Q: The target is the alpha fucosidase A-like C-terminal domain-containing protein from rosids, possibly just one domain of it: MQLYTSFSAAVAEMLVQSTTKDLYLLPALPRDKWANGCVKGLKARGGVTVNICWQEGDLEEFGLWSMEENSVKRLHYRGTTITAKISTGKVYTFNRRLKCVKTYSL

The starting binder is a nanobody: DVQLVESGGGVVQPGGSLRLSCVASGYTSSILSIGWYRQAPGKEREKVAHIVNDGRTGYADSAKGRFTISRDESKNTVYLQMNSLRPEDTAAYYCRALGFDRFPEYWGQGTLVTVSS

Computed backbone of the complex, before any changes:
């Protein structure tokens, strides 16, 4: 649970790689050794903070929020890419098929 | 679990000021954001302001310029400073927190603010 702020850069890059506009989910997860896990509060490029959880080597839930400005992000997971419009002050959650399943106010 | 206790409500004249406090206890490291909602009789509950664990804040349009949210980390307390109060600010004010893990919401019991002549 308590891994969201004390994390080596190498391990963070295995879970989320980012640019200003793109977020790559679980791009280098060692699925046979890290079958299940969850990292919360991971800061990414482009002014966003994320939660990422996986089960049996596959994405379970991805949470995303920003406080800086409204933005558009591309999310990438296992060959699927979607575009997400991110409003400030909201949390967006996505399932393994990259469908937004819920939104919360900060 | 997280517990929230509000205080500081009361009766004040139009134009006056009031400071609300919300003390958080329990597993407070799990809080992503904490803030204030209000509900006047016969109206829907509405957001007033929030503060995220990184210190950034957000305000509803009705609160901008008059209300300020702040945090004292050493006391696990969030404040709402309300200035230039108006009769339409009369409501029950609730502290609300959003947790990191599956985004649970936690609510306090509320504190009543009455603005009247």
């Amino acid at each position: 649970m308590q891994l969201y702020t004390s994390f080596s850069a190498a391990v963070a890059e295995m879970l989320v790689q980012s640019t200003t506009k793109d977020l790559y989910l679980l791009p280098a997860l060692p699925r046979d050794k890290w079958a299940n896990g969850c990292v919360k509060g991971l800061k990414a490029r482009g002014g966003v903070t994320v939660n990422i959880c996986w089960q049996e080597g596959d994405l379970e839930e991805f949470g995303l929020w920003s406080m800086e400005e409204n933005s558009v992000k591309r999310l990438h997971y296992r060959g699927t890419t979607i575009t997400a419009k991110i409003s400030t002050g909201k949390v967006y959650t996505f399932n393994r098929r990259l469908k937004c399943v819920k939104t919360y106010s900060l | 679990d997280v517990q929230l206790v509000e205080s500081g409500g009361g009766v004040v004249q139009p134009g006056g000021s009031l400071r609300l406090s919300c003390v958080a206890s329990g597993y407070t490291s799990s809080i992503l954001s904490i803030g204030w909602y209000r509900q006047a009789p016969g109206k829907e509950r509405e957001k007033v302001a929030h503060i995220v664990n990184d210190g950034r804040t957000g305000y509803a349009d009705s609160a901008k310029g008059r209300f300020t949210i702040s945090r004292d980390e050493s006391k696990n307390t969030v404040y709402l400073q309300m200035n230039s109060l108006r009769p339409e600010d009369t409501a029950a004010y609730y502290c609300r927190a959003l947790g990191f893990d599956r985004f649970p919401e936690y609510w306090g019991q509320g504190t009543l603010v009455t603005v009247s002549s």

Where do they meet?

A: On the target's strand residues Lys40, Gly41, Lys43, Asn51, Trp65, Val91, Thr93, Tyr104 and Ser105, and loop residues Met67, Gly89 and Leu106. Numbering is sequential along each chain, not an antibody scheme. All structures and outcomes here are computed, and none is measured. Each candidate carries edits to the binder and is compared with the parent sequence, the best design so far.

Q: In CDR3, Phe103 packs against the target's Trp65, Val91, Thr93 and Tyr104. What does p.Phe103Lys do?

A: It is predicted to impair binding severely, and no reliable pose emerges. A charged amine probably suits this largely nonpolar patch poorly.

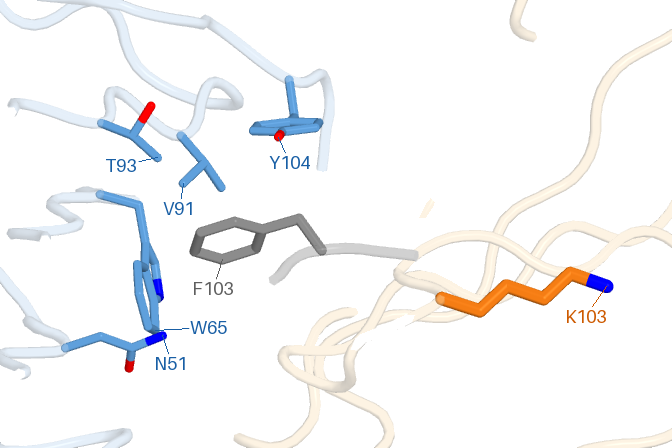
The edit p.Phe103Lys overlaid on the parent's pose near Trp65, Val91 and Tyr104, with the old side chain gray, the new one orange and target residues blue. Only one of the repeated predictions is pictured each time, with dashes for its possible hydrogen bonds; the text goes by what most predictions agree on, which may be fewer bonds.

Q: And p.Phe103Val, against the same patch?

A: The calculation strongly disfavors it, again without a dependable pose. Valine is nonpolar but presumably too short to span the patch.

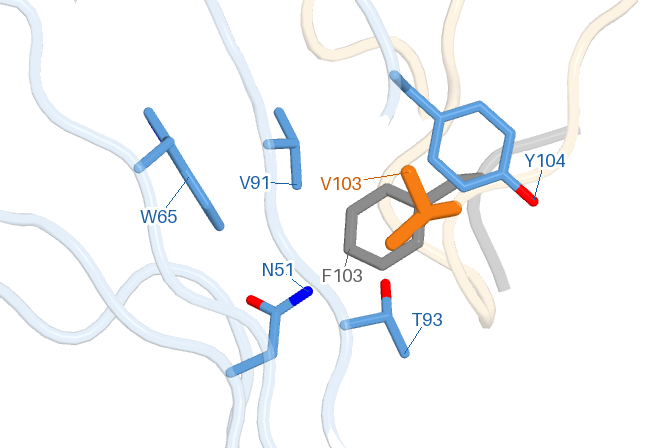
The edit p.Phe103Val near the target's Trp65, Val91 and Tyr104.

Q: Ser29 in CDR1 has no persistent target contact. How does p.Ser29Ala fare?

A: It is about level by the score. Alanine makes no lasting contact either, and the parent stays.

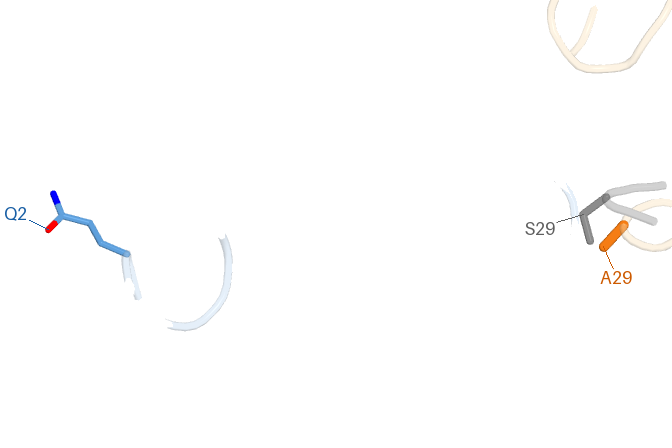
The edit p.Ser29Ala with the target's Gln2.

Q: Arg96 in CDR3 hydrogen-bonds to the backbone of the target's Ser105 and Leu106. What about p.Arg96Tyr?

A: The calculation has no real preference, so arginine stays. Tyrosine only grazes Ser105, and binder Leu98 leaves Leu106. New contacts may compensate: binder His50 bonds to the Leu106 backbone, while binder Phe103 and Glu105 pack against target Gly63 and Tyr104, respectively.

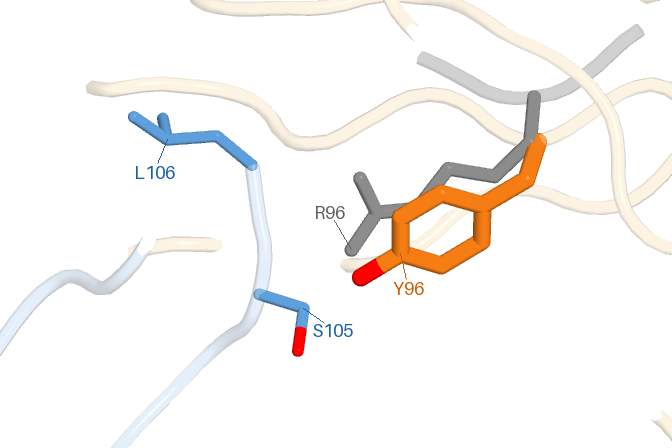
The edit p.Arg96Tyr beside the target's Ser105 and Leu106.

Q: Consider p.Arg56Asn with p.Phe100Glu. In CDR2, Arg56 touches target Met67 and forms a salt bridge with Glu68. In CDR3, Phe100 packs against target Lys40 and Trp65, its backbone bonding to Asn51.

A: The pair is predicted to improve binding and becomes the parent sequence. Asn56 keeps Met67 but loses the salt bridge. Glu100 keeps Lys40 and Asn51, gives up Trp65 and bonds to the target's Gly41 backbone, while binder Asp54 pairs with target Lys43. Added negative charge may suit these lysines, but neither edit can be credited alone.

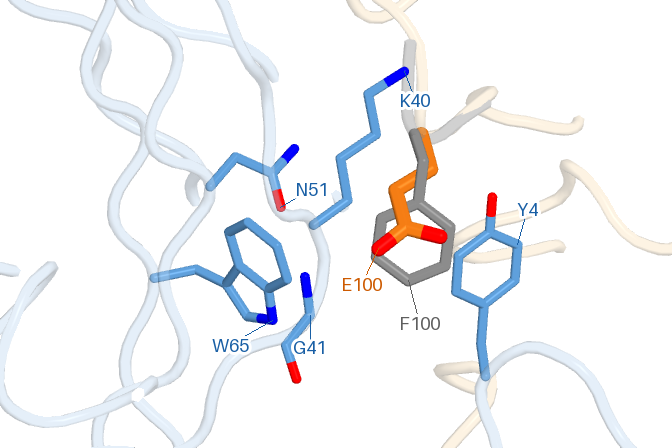
The edit p.Phe100Glu among the target's Lys40, Gly41, Asn51 and Trp65.

Q: Glu100 now touches the target's Lys40, Gly41 and Asn51. What follows from p.Glu100Leu?

A: This candidate is superior by the score and is carried forward. Leucine retains the Lys40 packing and the backbone bond to Asn51, and reaches Trp65. Nonpolar contact there apparently outweighs losing the Gly41 bond and binder Asp54's salt bridge.

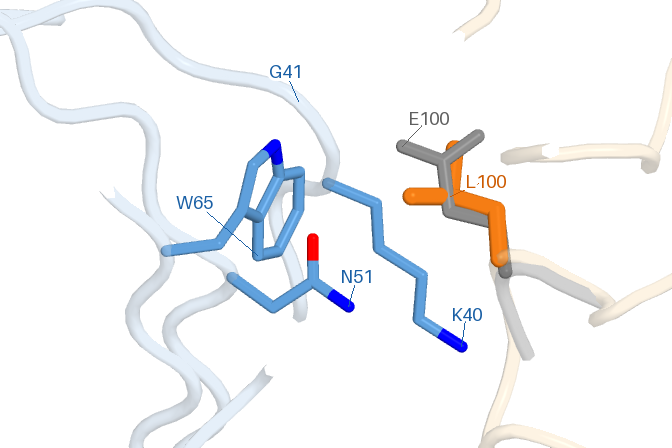
The edit p.Glu100Leu among the target's Lys40, Gly41, Asn51 and Trp65.

Q: Leu32 in CDR1 rests against the target's Trp65 and Leu106. What happens with p.Leu32Met?

A: It is predicted to destabilize the complex. Methionine holds Trp65 but loses Leu106, suggesting that branched leucine bridges them better.

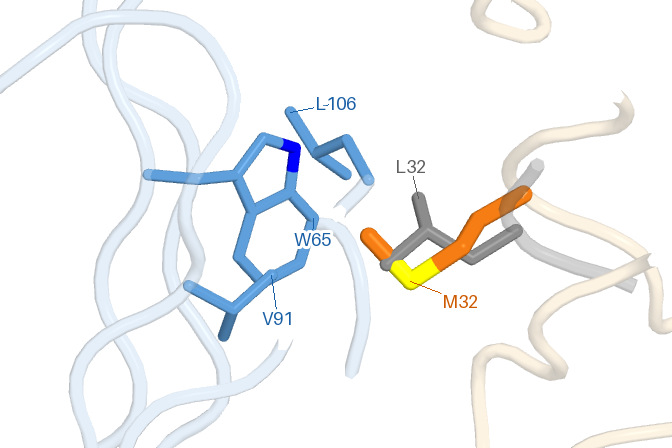
The edit p.Leu32Met near the target's Trp65 and Leu106.

Q: In CDR3, Asp101 packs and forms a salt bridge with target Lys40. Arg102 pairs with target Glu60 but lies near the like-charged Lys40. What of p.Asp101Tyr with p.Arg102Phe?

A: Together they are far inferior by the score. Tyr101 still packs against Lys40, while Phe102 merely brushes the target's Lys40, Glu61 and Tyr104. Losing the salt bridges probably costs more than removing the repulsion gains, though each edit's share is unknown.

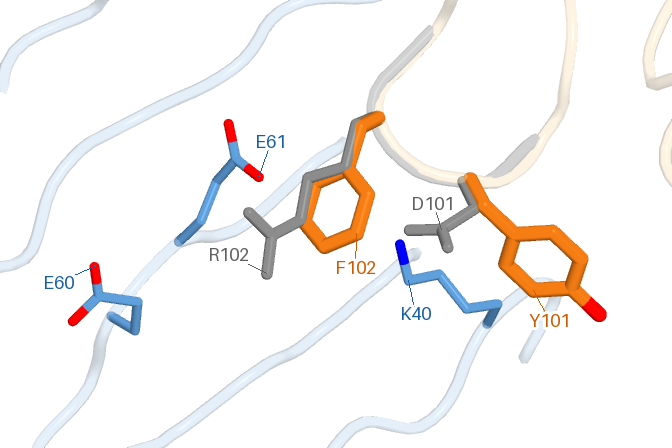
The edits p.Asp101Tyr and p.Arg102Phe near the target's Lys40, Glu60 and Glu61.

Q: Asp54 in CDR2 currently only skims target Lys43. How does p.Asp54Phe compare?

A: The calculation disfavors it. The ring packs against Lys43 and binder Val52 meets target Met67, so the contacts do not explain the decline.

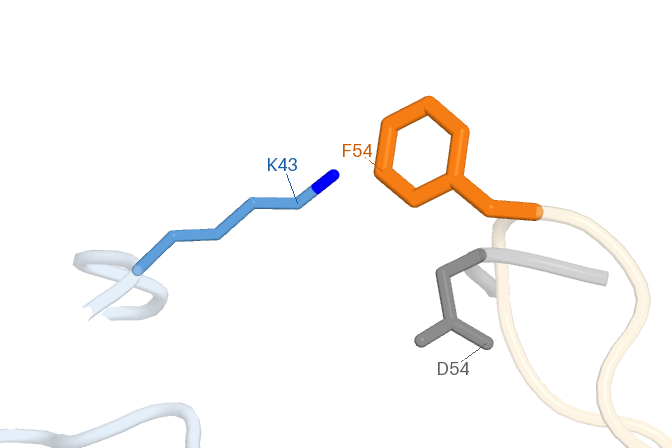
The edit p.Asp54Phe beside the target's Lys43.

Q: Back at Phe103, on the target's Trp65, Val91, Thr93 and Tyr104, what does p.Phe103Leu give?

A: A large predicted impairment of binding. Leucine keeps Val91 and Tyr104 but misses Trp65 and Thr93. Binder Asp101 stops packing against target Lys40, though Val52 gains target Met67. Covering the whole patch seems to take the broad ring.

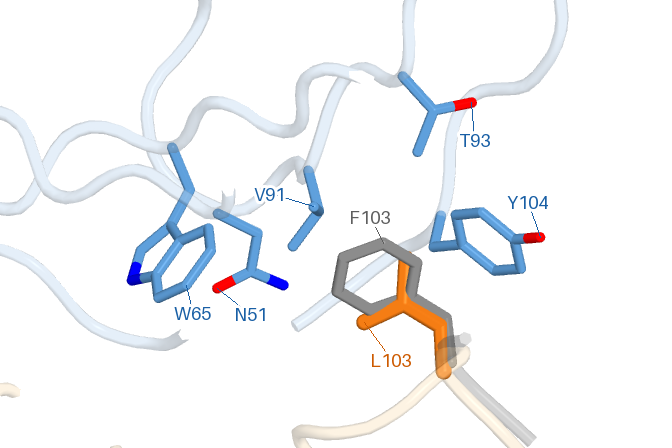
The edit p.Phe103Leu near the target's Trp65, Val91, Thr93 and Tyr104.

Q: Take p.Arg96Phe with p.Leu100Tyr. In this parent, Arg96 bonds to the target's Ser105 backbone, and Leu100 contacts its Lys40, Trp65 and Asn51.

A: This candidate is predicted to destabilize the complex greatly. Phe96 hardly reaches Ser105, Tyr100 adds target Gly41 to leucine's contacts, and binder Val52 leaves target Leu106. Tyrosine was tolerated at 96 earlier, so crowding at 100 is plausible, but the edits are not separated.

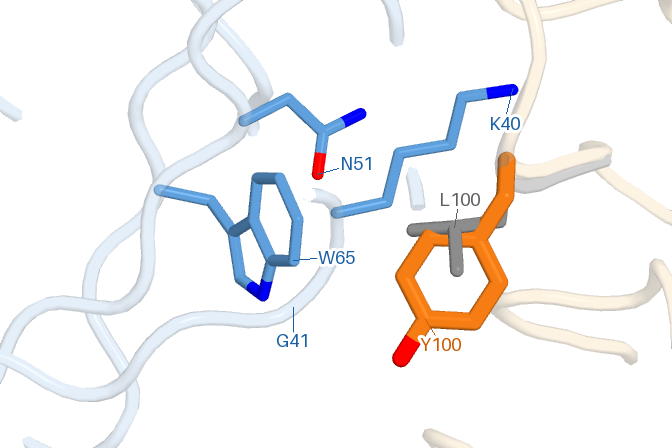
The edit p.Leu100Tyr among the target's Lys40, Gly41, Asn51 and Trp65.

Q: Phe103 still covers the same patch around target Trp65. What does p.Phe103Lys do in the current parent?

A: It is far inferior by the score here too, with no trustworthy pose. The edits at 56 and 100 evidently cannot make up for the ring.

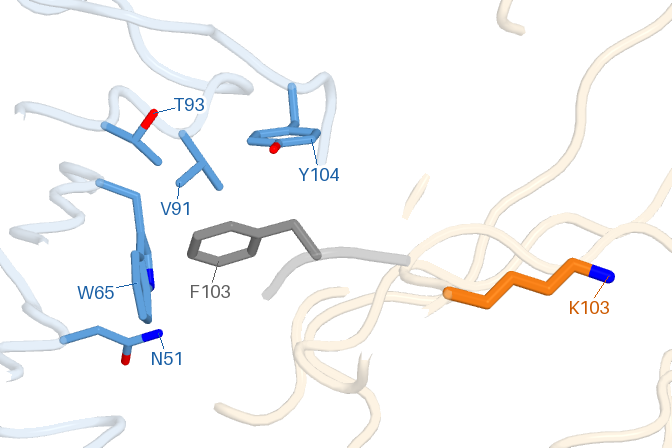
The edit p.Phe103Lys overlaid on the parent's pose near the target's Trp65, Val91 and Tyr104.

Q: What about p.Leu100His with p.Asp101Gln? Leu100 contacts the target's Lys40, Trp65 and Asn51, and Asp101 pairs with Lys40.

A: The calculation heavily disfavors them. His100 touches Lys40 and bonds to Asn51, but both it and binder Phe103 are off Trp65. Gln101 packs against Lys40 with a hydrogen bond replacing the salt bridge. Either loss could matter, and binder Asp54 pairing with target Lys43 does not offset them.

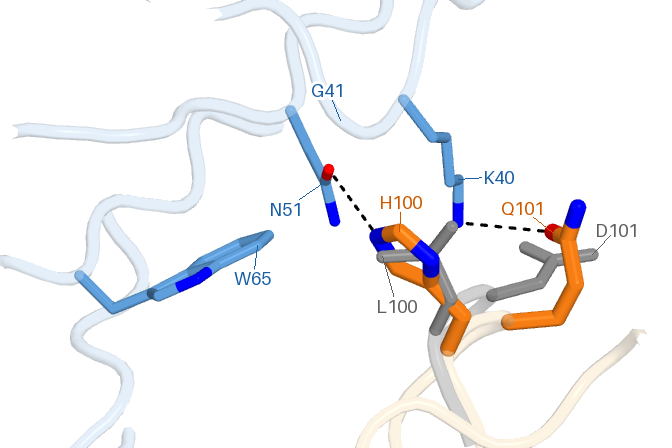
The edits p.Leu100His and p.Asp101Gln near the target's Lys40, Asn51 and Trp65.

Q: Leu32 bridges the target's Trp65 and Leu106. How does p.Leu32Tyr do?

A: Binding is predicted to be impaired. Tyrosine keeps both contacts and adds a hydrogen bond to Trp65. Binder Asp54 pairs with target Lys43, and binder Val52 shifts from target Leu106 to Met67. The contacts give no clear reason, though the larger ring may fit awkwardly.

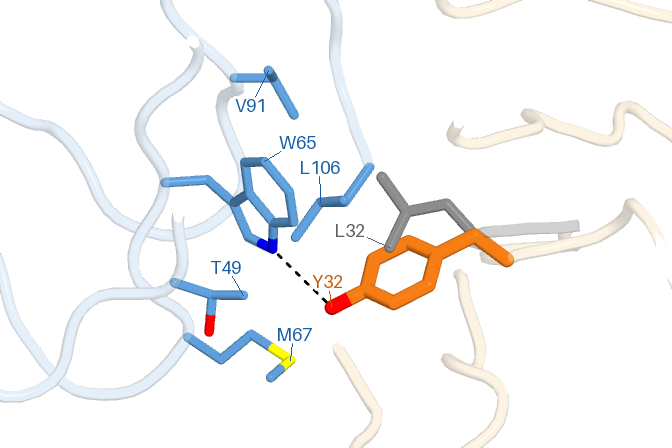
The edit p.Leu32Tyr near the target's Trp65, Met67 and Leu106.

Q: Leu98 in CDR3 lies against the target's Tyr104 and Leu106, and Phe103 against its Trp65 patch. What comes of p.Leu98Trp with p.Phe103Pro?

A: They are strongly disfavored by the calculation, which settles on no convincing pose. Losing Phe103 could suffice, so this says little about tryptophan at 98.

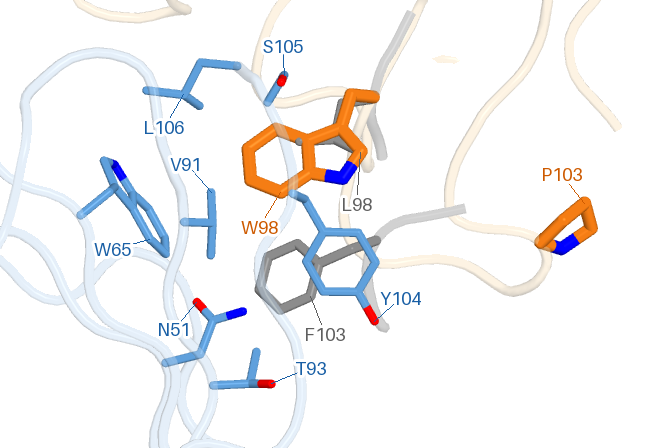
The edits p.Leu98Trp and p.Phe103Pro overlaid on the parent's pose near the target's Trp65, Tyr104 and Leu106.

Q: And p.Asp54Ala, where aspartate just brushes target Lys43?

A: Predicted binding is essentially unchanged, and the parent stays. Alanine grazes target Met67, and binder Val52 packs against it. The acid seems dispensable here.

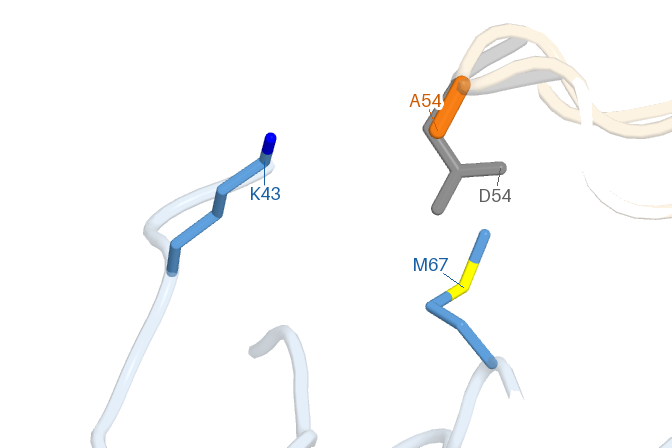
The edit p.Asp54Ala near the target's Lys43 and Met67.

Q: Leu100 packs against the target's Lys40 and Trp65, with a backbone bond to Asn51. What does p.Leu100Trp do?

A: By the score it is much inferior. Tryptophan touches Lys40, Trp65 and also Gly41, and binder Asp54 pairs with target Lys43, but the Asn51 bond disappears. The bulky ring probably displaces the loop's backbone.

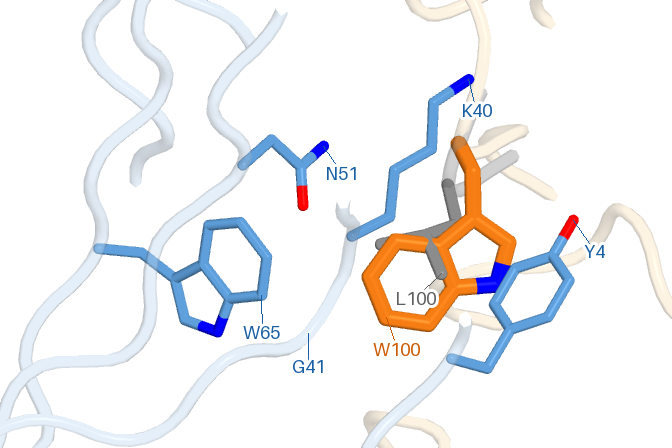
The edit p.Leu100Trp among the target's Lys40, Gly41, Asn51 and Trp65.

Q: How about p.Leu32Gly with p.Asp54Gln? Leu32 sits on the target's Trp65 and Leu106, and Asp54 lightly touches its Lys43.

A: The pair is predicted to destabilize the complex severely, leaving no credible pose. Since alanine was tolerated at 54, removing the leucine side chain is the likelier cause, though it is not isolated.

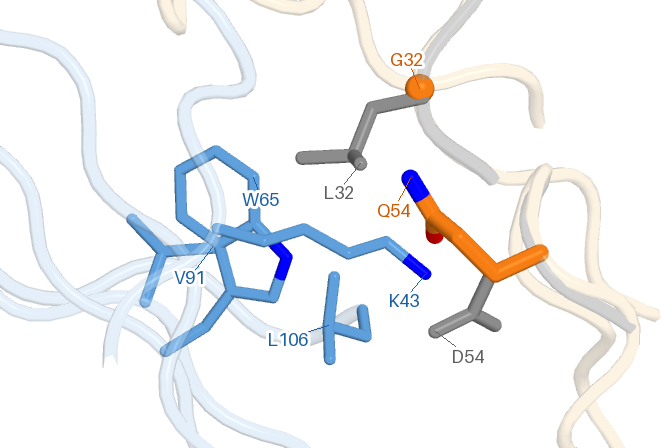
The edits p.Leu32Gly and p.Asp54Gln overlaid on the parent's pose near the target's Lys43, Trp65 and Leu106.

Q: His50 in CDR2 packs against target Leu106 in this parent. What is the outcome of p.His50Leu?

A: The calculation favors it, and it becomes the parent sequence. Leucine contacts both Leu106 and target Met67. Binder Val52 moves from Leu106 to Met67, and Asp54 pairs with target Lys43. Those shifts also occur in disfavored candidates, so leucine's nonpolar fit is the likelier reason.

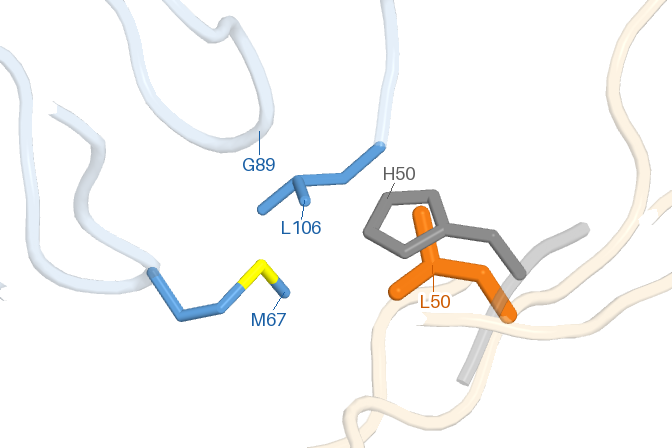
The edit p.His50Leu near the target's Met67, Gly89 and Leu106.

Q: Which design is best overall?

A: The one carrying p.His50Leu, p.Arg56Asn and p.Phe100Leu, the last reached by way of glutamate. It is far superior to the start by the score, and its interface is predicted with confidence.

Its sequence is: DVQLVESGGGVVQPGGSLRLSCVASGYTSSILSIGWYRQAPGKEREKVALIVNDGNTGYADSAKGRFTISRDESKNTVYLQMNSLRPEDTAAYYCRALGLDRFPEYWGQGTLVTVSS

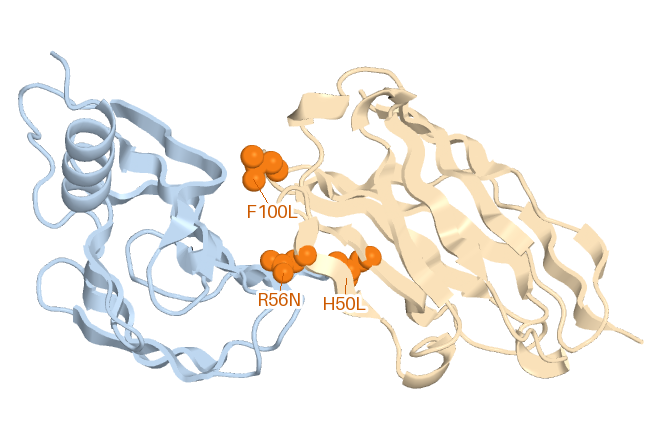
The whole final complex, with the target pale blue, the binder pale orange and side chains that differ from the start as orange spheres.

Q: What does this target want from a binder?

A: The predictions favor nonpolar side chains of the right size around its Trp65, Tyr104, Leu106 and Met67. On the binder, that means phenylalanine at 103, leucine at 32 to bridge Trp65 and Leu106, leucine at 50 against Met67 and Leu106, and leucine at 100, whose backbone bonds to target Asn51.

Binder Leu98, Ser33 and Val52 add packing, and Lys47 and Arg96 bond to the backbone at the target's C-terminus, although position 96 tolerates tyrosine. Asp101 opposite target Lys40 looks worth keeping, on evidence from paired edits only. Positions 29 and 54 accept alanine without gain.

The predictions argue against shrinking or charging 103, methionine or tyrosine at 32, tryptophan at 100 and phenylalanine at 54. Extra contacts alone do not make a candidate better, as several disfavored ones gain them.